The target is a helix-turn-helix transcriptional regulator from Actinomycetes, or possibly one domain of it. The site spans a helical face and a neighbouring pair of strands joined by a loop.

Target sequence: MDTAGVAADTMPTGPCARIPEGQSAFVREILERVGDKWTLLVIATLQQGVRRYSDLHHTVPGISQRMLTLTLRQLVQDGLVTRTAYAEVPPRVEYALTPLGISLLDIVGALIDWVSTHHDEIREHRTHAGQATRKSTTKPTPMNAKS

Starting minibinder, 91 residues: PSEAELRAVFETLKAAVRRGELADPARVDELIEENMRTFDEEEVWDFLEFAAKQPEVSDAEFDKIYQFGLIAVAKGRGFDTSALKERLARM

Backbone model:
Amino acid sequence: MDTAGVAADTMPTGPCARIPEGQSAFVREILERVGDKWTLLVIATLQQGVRRYSDLHHTVPGISQRMLTLTLRQLVQDGLVTRTAYAEVPPRVEYALTPLGISLLDIVGALIDWVSTHHDEIREHRTHAGQATRKSTTKPTPMNAKS
Amino acid sequence: PSEAELRAVFETLKAAVRRGELADPARVDELIEENMRTFDEEEVWDFLEFAAKQPEVSDAEFDKIYQFGLIAVAKGRGFDTSALKERLARM
Repeated sequence: MDTAGVAADTMPTGPCARIPEGQSAFVREILERVGDKWTLLVIATLQQGVRRYSDLHHTVPGISQRMLTLTLRQLVQDGLVTRTAYAEVPPRVEYALTPLGISLLDIVGALIDWVSTHHDEIREHRTHAGQATRKSTTKPTPMNAKS
Repeated sequence: PSEAELRAVFETLKAAVRRGELADPARVDELIEENMRTFDEEEVWDFLEFAAKQPEVSDAEFDKIYQFGLIAVAKGRGFDTSALKERLARM
């Protein structure tokens, strides 16, 4: 019987209710960092094991050395990645996930899987929205128009 | 090092890159001694993070500054840096 005998609750619920009291700003900072695409891609690449800096630069699509440097420093500072420099000539620097970084892998994998599964549907929605917008938008002004 | 110290080192290295000075291994050694003598390895990485945030250097210029930082780390560990300096010279 589907009669609604349960009291209707309008109280806020969901994942945001789990944020520890007094920690919302710090939690937001963490979410910004782990939600960054370069962070996600670097973590995903490190899932396969220890990687050298040059391997990460070559493997992570489109990342510049500047962005890789920033991303790795932040990951090391947050305890998600370790940096190990070996006593070799020339020195080899390697990166690996910490246990904390490993704990994110299922989340990162789920995000990548979701994108891989749904990218065509998203593309279709953007195409239809762009078609509607294009029909209603004003033409751009030519850059070379004379005064 | 303070942000002011990091800025001063960055401005020096930026100018050196633009003048082609990092092609000379002896000049690289001078720049490390003059600017990073007291930096431990973590302070070199802090400098590289600072440099990476600066919008006025191109990615190619940053790549040279990054290689310079690797040489400084290797030198601080007592390694022979000749091959790293030759690579920087060819960049």

Every structure here is computed, and every binding outcome is a prediction from a modelled interface, not a measurement. Each design is built on and compared with the best so far, called the reference.

## Design 1: E49K

Problem: In the model, does E49K tighten or loosen the complex?

Solution: It loosens the modelled complex and is dropped. E49, on binder helix 3, forms a salt bridge with target R73. The variant cannot be placed reliably, but lysine probably repels that arginine.

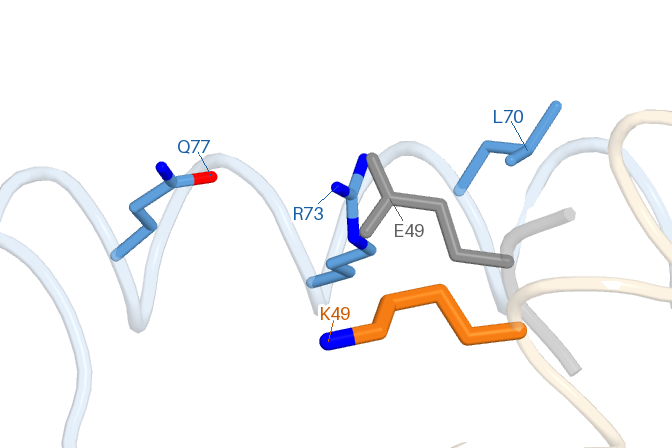
E49K beside target L70, R73 and Q77, with the old side chain gray, the new one orange and target residues blue. The close-ups each come from a single predicted structure, whose polar contacts are dashed; only those that persist from model to model count as bonds in the text.

## Design 2: Y66W

Problem: Does Y66W reduce predicted binding?

Solution: No, predicted binding holds. On binder helix 4, either ring rests against target Y53 and Q65. Tryptophan adds packing and a hydrogen bond with target T69 to no clear benefit, so tyrosine stays.

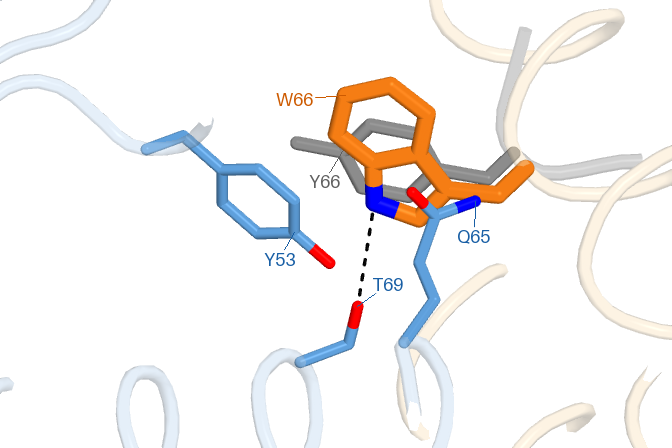
Y66W with target Y53, Q65 and T69.

## Design 3: L13I and W45D

Problem: Do L13I and W45D leave predicted binding intact?

Solution: Yes, they improve predicted binding, and both enter the reference. On binder helix 3, W45 lies against target R73 and R83, whereas aspartate forms a salt bridge with R83. Position 13, on helix 1, has no lasting target contact, so charge pairing is the likelier cause, though neither swap is tested alone. Binder D59 also trades its bridge to target R66 for contact with S64.

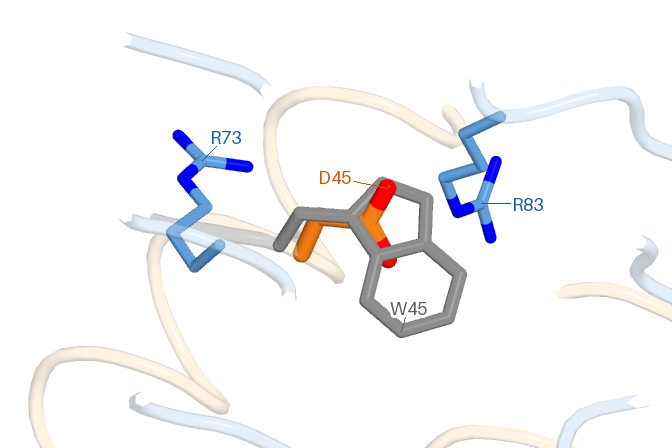
W45D with target R73 and R83.

## Design 4: D46P, F62M and F79M

Problem: Do D46P, F62M and F79M tighten or loosen the modelled complex?

Solution: They loosen it greatly in the model and are discarded. In the reference, D46 pairs with target R73, F62 covers target Q65, R66 and T69, and F79 meets the target loop. No dependable pose emerges, but proline removes a charge and may distort helix 3.

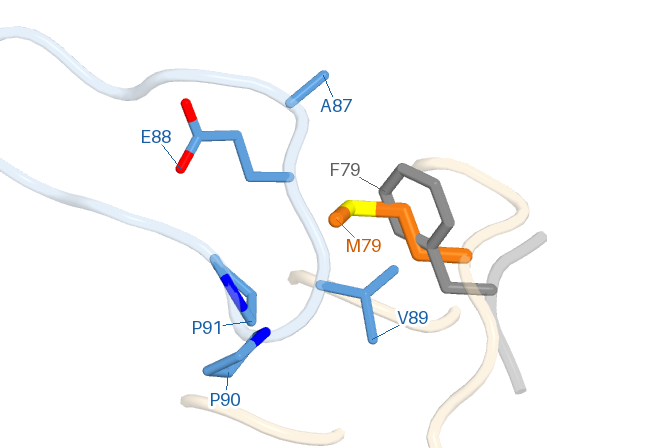
F79M with target loop residues A87 through P91.

## Design 5: A52K, F79I and L84K

Problem: Do A52K, F79I and L84K reduce predicted binding?

Solution: Yes, predicted binding falls sharply, and the reference stands. Binder A52 touches target L70, F79 lines the target loop, and L84 on helix 5 meets target P90. Lysines may suit these nonpolar contacts poorly, though the variant's placement is uncertain.

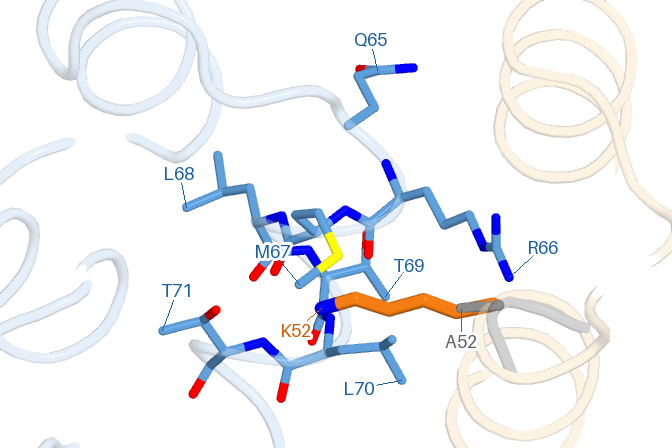
A52K overlaid on the earlier pose, near target R66, T69 and L70.

## Design 6: E49W, F62K and L70R

Problem: Do E49W, F62K and L70R leave predicted binding intact?

Solution: No, they severely impair predicted binding, and none is kept. The binder gives up an acid facing target R73 and a ring against target R66, while its own L70 only grazes target P91. Added positive charge plausibly opposes those arginines, but there is no trustworthy pose to check.

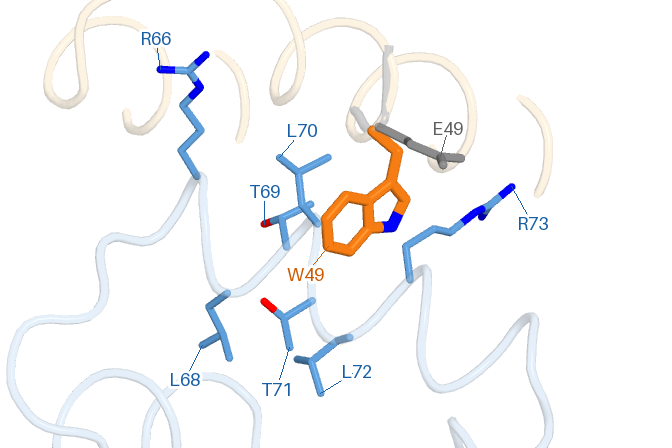
E49W overlaid on the earlier pose, near target T69, L70 and R73.

## Design 7: E41K and A52Q

Problem: In the model, do E41K and A52Q tighten or loosen the complex?

Solution: The modelled complex is much looser, with no settled pose, so both are dropped. On binder helix 3, E41 pairs with target R83, and the backbone of A52 hydrogen-bonds to target R66. Charge reversal, crowding or both could be responsible.

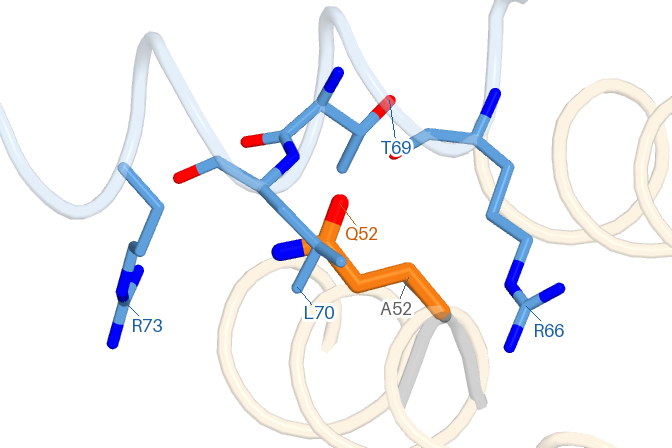
A52Q overlaid on the earlier pose, near target R66, T69, L70 and R73.

## Design 8: R77F

Problem: Does R77F reduce predicted binding?

Solution: No, it greatly increases predicted binding and joins the reference. On binder helix 4, R77 touches target A87 and hydrogen-bonds to the backbone of Y86. Phenylalanine keeps only the A87 contact, and binder D63 stops packing against target Q65. However, binder E41 now reaches target A85, while D45 gains a salt bridge to target R73 and packing against R83. Removing a positive charge may let the binder settle closer to these arginines.

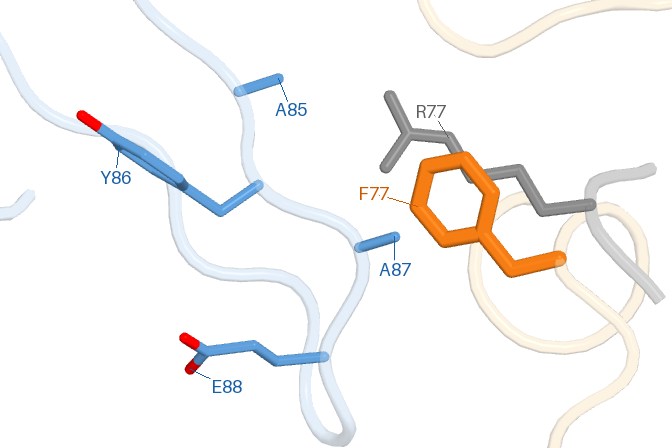
R77F with target A85, Y86, A87 and E88.

## Design 9: K14L, L70Q and F79M

Problem: Do K14L, L70Q and F79M leave predicted binding intact?

Solution: Yes, the prediction is essentially untouched, and the reference stays. Binder position 14 has no regular target contact, Q70 meets target P91 as leucine does, and M79 preserves the contacts with target A87, E88 and V89. This suggests F79M is not the main trouble in design 4.

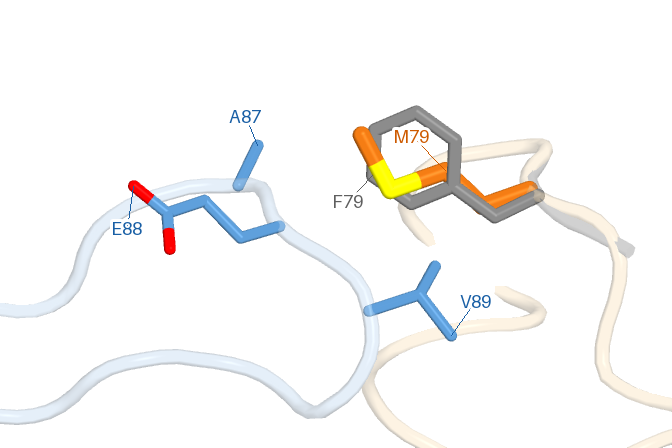
F79M with target A87, E88 and V89.

## Design 10: E41K

Problem: Does E41K alone tighten or loosen the modelled complex?

Solution: It loosens the modelled complex dramatically and is rejected. Lysine still touches target A85, but the salt bridge to target R83 becomes a close meeting of like charges. Binder D45 also loses its bridge to target R73 and its packing against R83, so the disturbance appears to spread.

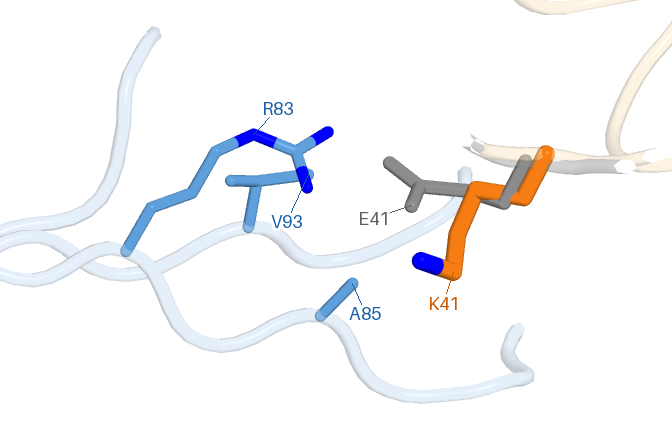
E41K with target R83, A85 and V93.

## Design 11: P55A and F62Y

Problem: Do P55A and F62Y reduce predicted binding?

Solution: No, predicted binding holds, and neither is adopted. Binder loop position 55 only brushes target R66 either way. On helix 4, Y62 keeps the ring's contacts and hydrogen-bonds to target T69, which binder A52 now touches too. These additions bring no evident gain.

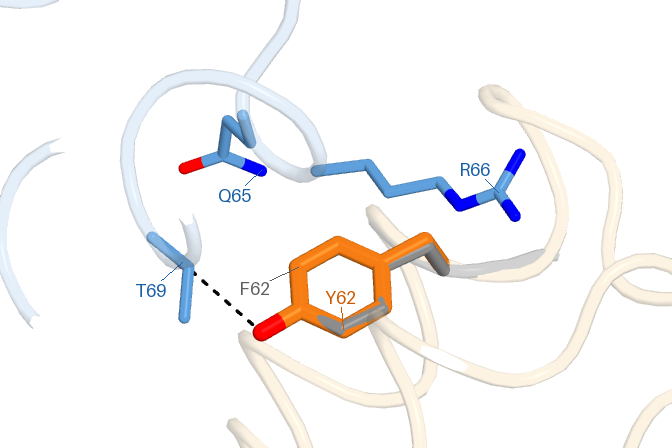
F62Y with target Q65, R66 and T69.

## Design 12: E49Y, L70Q and A74V

Problem: Do E49Y, L70Q and A74V leave predicted binding intact?

Solution: Yes, they improve predicted binding, and all three carry forward. Y49 gives up a salt bridge but lies across both target L70 and R73. On binder helix 4, Q70 still meets target P91, and the larger V74 reaches target V89 as well as P91. Binder A52 also gains contact with target T69. Broader packing may explain the improvement, though no single swap can claim it.

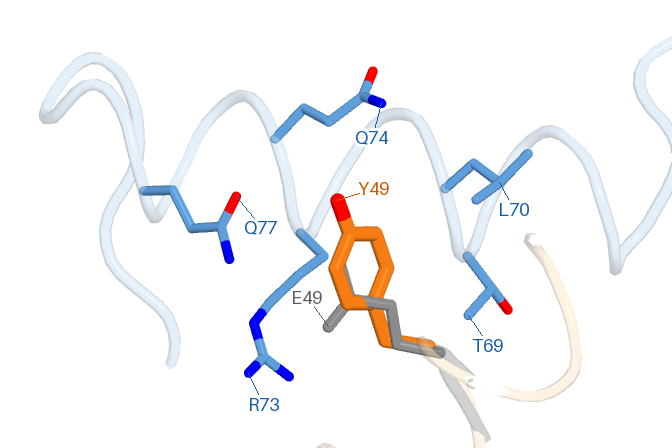
E49Y with target T69, L70, R73, Q74 and Q77.

## Design 13: F62Y

Problem: In the model, does F62Y alone tighten or loosen the complex?

Solution: Neither; modelled binding is about the same, so F62 stays. The hydroxyl again bonds to target T69, perhaps only repaying the cost of leaving water.

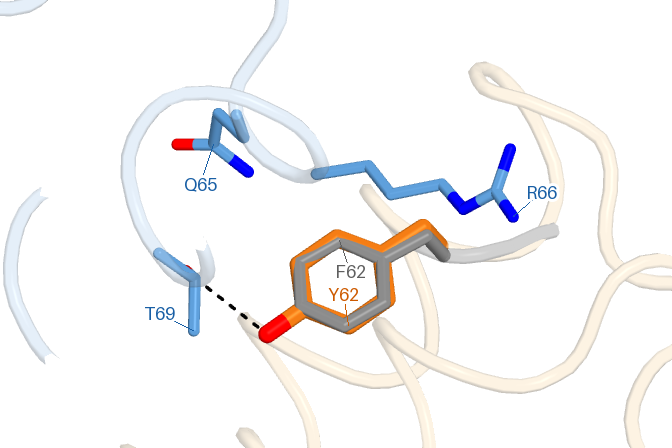
F62Y beside target Q65, R66 and T69.

## Design 14: K53L and Y66F

Problem: Do K53L and Y66F reduce predicted binding?

Solution: No, predicted binding holds, as does the reference. Binder position 53, on helix 3, still touches target L70, and F66 still rests on target Y53 and Q65. Neither the lysine's charge nor the tyrosine's hydroxyl seems essential.

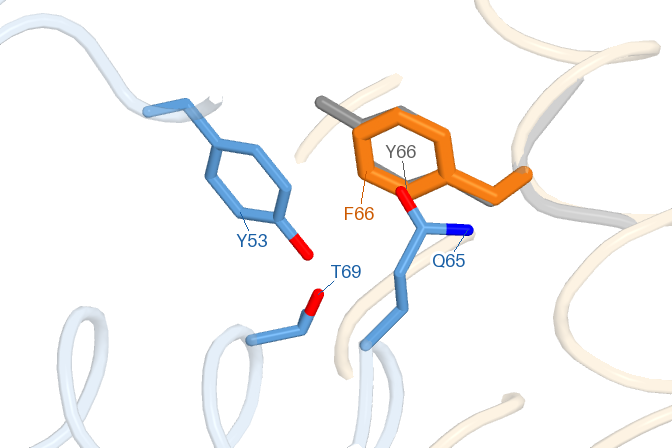
Y66F with target Y53, Q65 and T69.

## Design 15: Y66N and Q70D

Problem: Do Y66N and Q70D leave predicted binding intact?

Solution: Yes, the prediction hardly moves, and neither is kept. N66 replaces ring packing with hydrogen bonds to target Y53 and Q65, apparently a fair trade. Binder D70 keeps the contact with target P91, and binder D63 regains packing against target Q65.

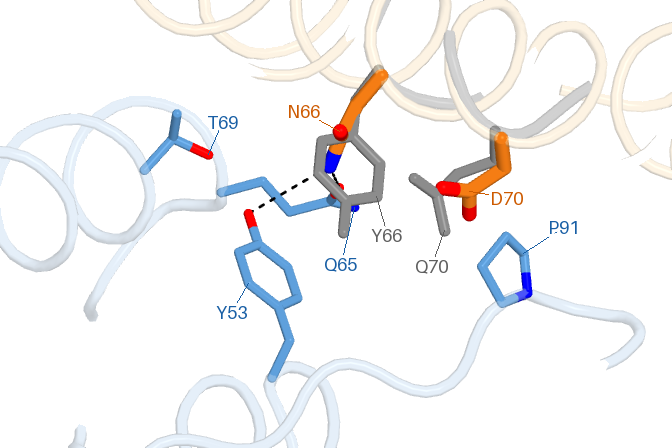
Y66N and Q70D with target Y53, Q65, T69 and P91.

## Design 16: A52Y and Q54H

Problem: Do A52Y and Q54H tighten or loosen the modelled complex?

Solution: They loosen it severely in the model and are dropped. Binder A52 and loop residue Q54 both make backbone hydrogen bonds to target R66, with the alanine tucked against target T69 and L70. Tyrosine may be too large there, although no reliable pose confirms this.

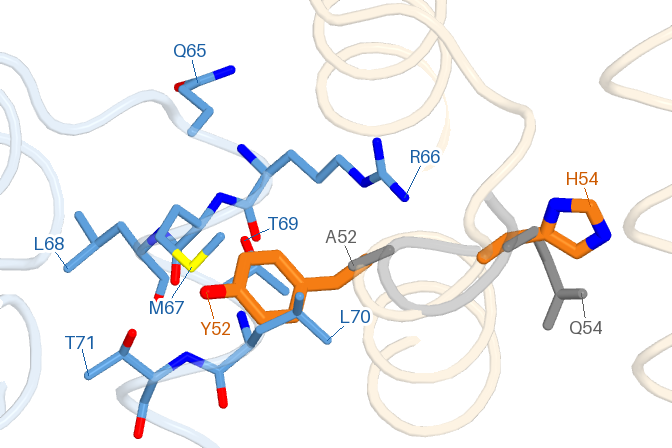
A52Y and Q54H overlaid on the earlier pose, near target R66, T69 and L70.

## Design 17: L48W, Y49Q and D63H

Problem: Do L48W, Y49Q and D63H reduce predicted binding?

Solution: Yes, predicted binding drops steeply, and the reference stands. The swaps enlarge a residue that skims target T69, remove the ring on target L70 and R73, and replace a hydrogen-bond partner of target Q65. The new pose is uncertain, so contacts cannot identify the cause.

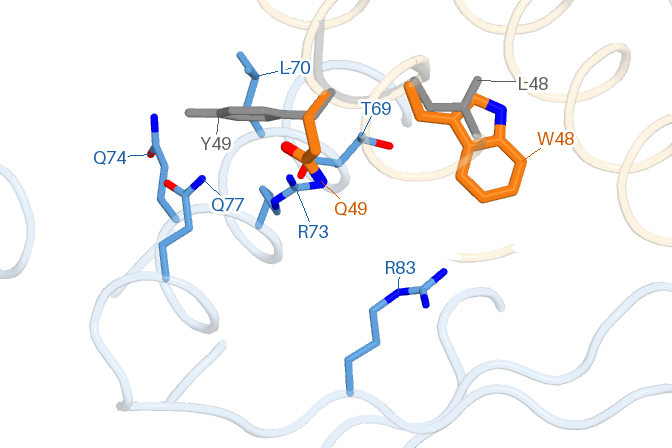
Y49Q and L48W overlaid on the earlier pose, near target T69, L70 and R73.

## Design 18: P55W

Problem: Does P55W leave predicted binding intact?

Solution: Yes, predicted binding is essentially unchanged, and proline stays. Even tryptophan scarcely reaches target R66 from this loop. Binder D59 recovers its salt bridge to that arginine without clear benefit.

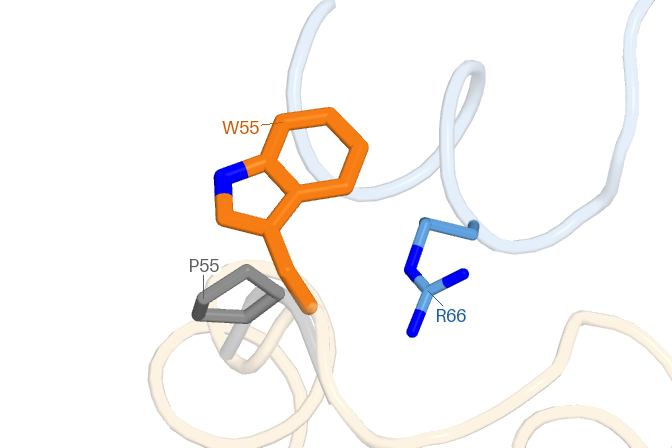
P55W with target R66.

## Design 19: K53E, Y66D and L84E

Problem: In the model, do K53E, Y66D and L84E tighten or loosen the complex?

Solution: The modelled complex is far looser, so none is kept. E53 nearly loses touch with target L70, as does E84 with target V89 and P90. D66 trades ring packing for a hydrogen bond to target Q65. Binder D63 loses its own bond to Q65, and F79 leaves target A87. Acids seem to be poor substitutes for this set of packing residues.

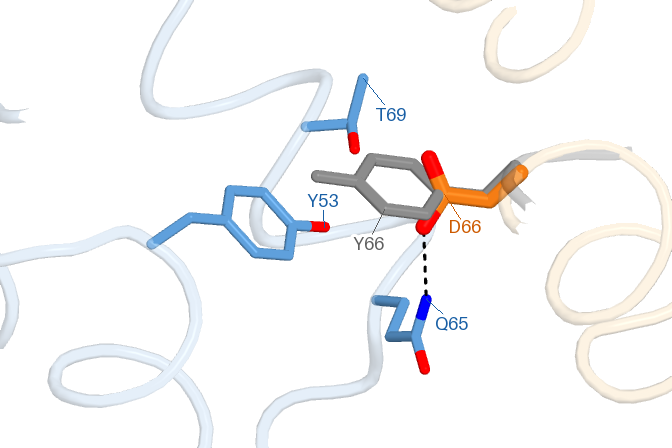
Y66D with target Y53, Q65 and T69.

## What this target wants

The best overall is design 12, which carries L13I, W45D, E49Y, L70Q, A74V and R77F. Its interface is modelled with confidence, and it is predicted to bind far better than the start.

Final sequence: PSEAELRAVFETIKAAVRRGELADPARVDELIEENMRTFDEEEVDDFLYFAAKQPEVSDAEFDKIYQFGQIAVVKGFGFDTSALKERLARM

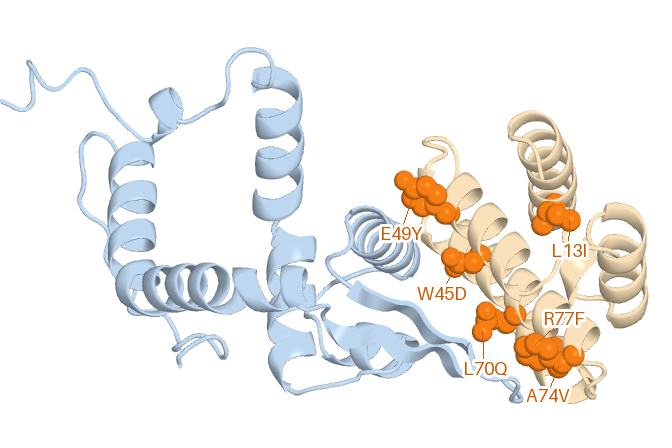
The final complex, with the target pale blue, the binder pale orange and side chains that differ from the start as orange spheres.

The predictions favor acids at binder positions 41, 45 and 46, facing target R73 and R83. Against the target's helical face, they favor rings at binder positions 49 and 62 and a small residue at 52, although that evidence comes mostly from combined swaps. Against the target loop, they favor nonpolar side chains at binder positions 74, 77, 79 and 84, with R77F the clearest single gain.

Binder positions 55, 66 and 70 accept varied side chains, and extra hydrogen bonds to target T69 earn little. The predictions argue against lysine at 41 or 49 and, less directly, against bulk at 52, proline at 46 and charges in place of nonpolar packing. Negative charge appears most useful where it meets the target's R73 and R83.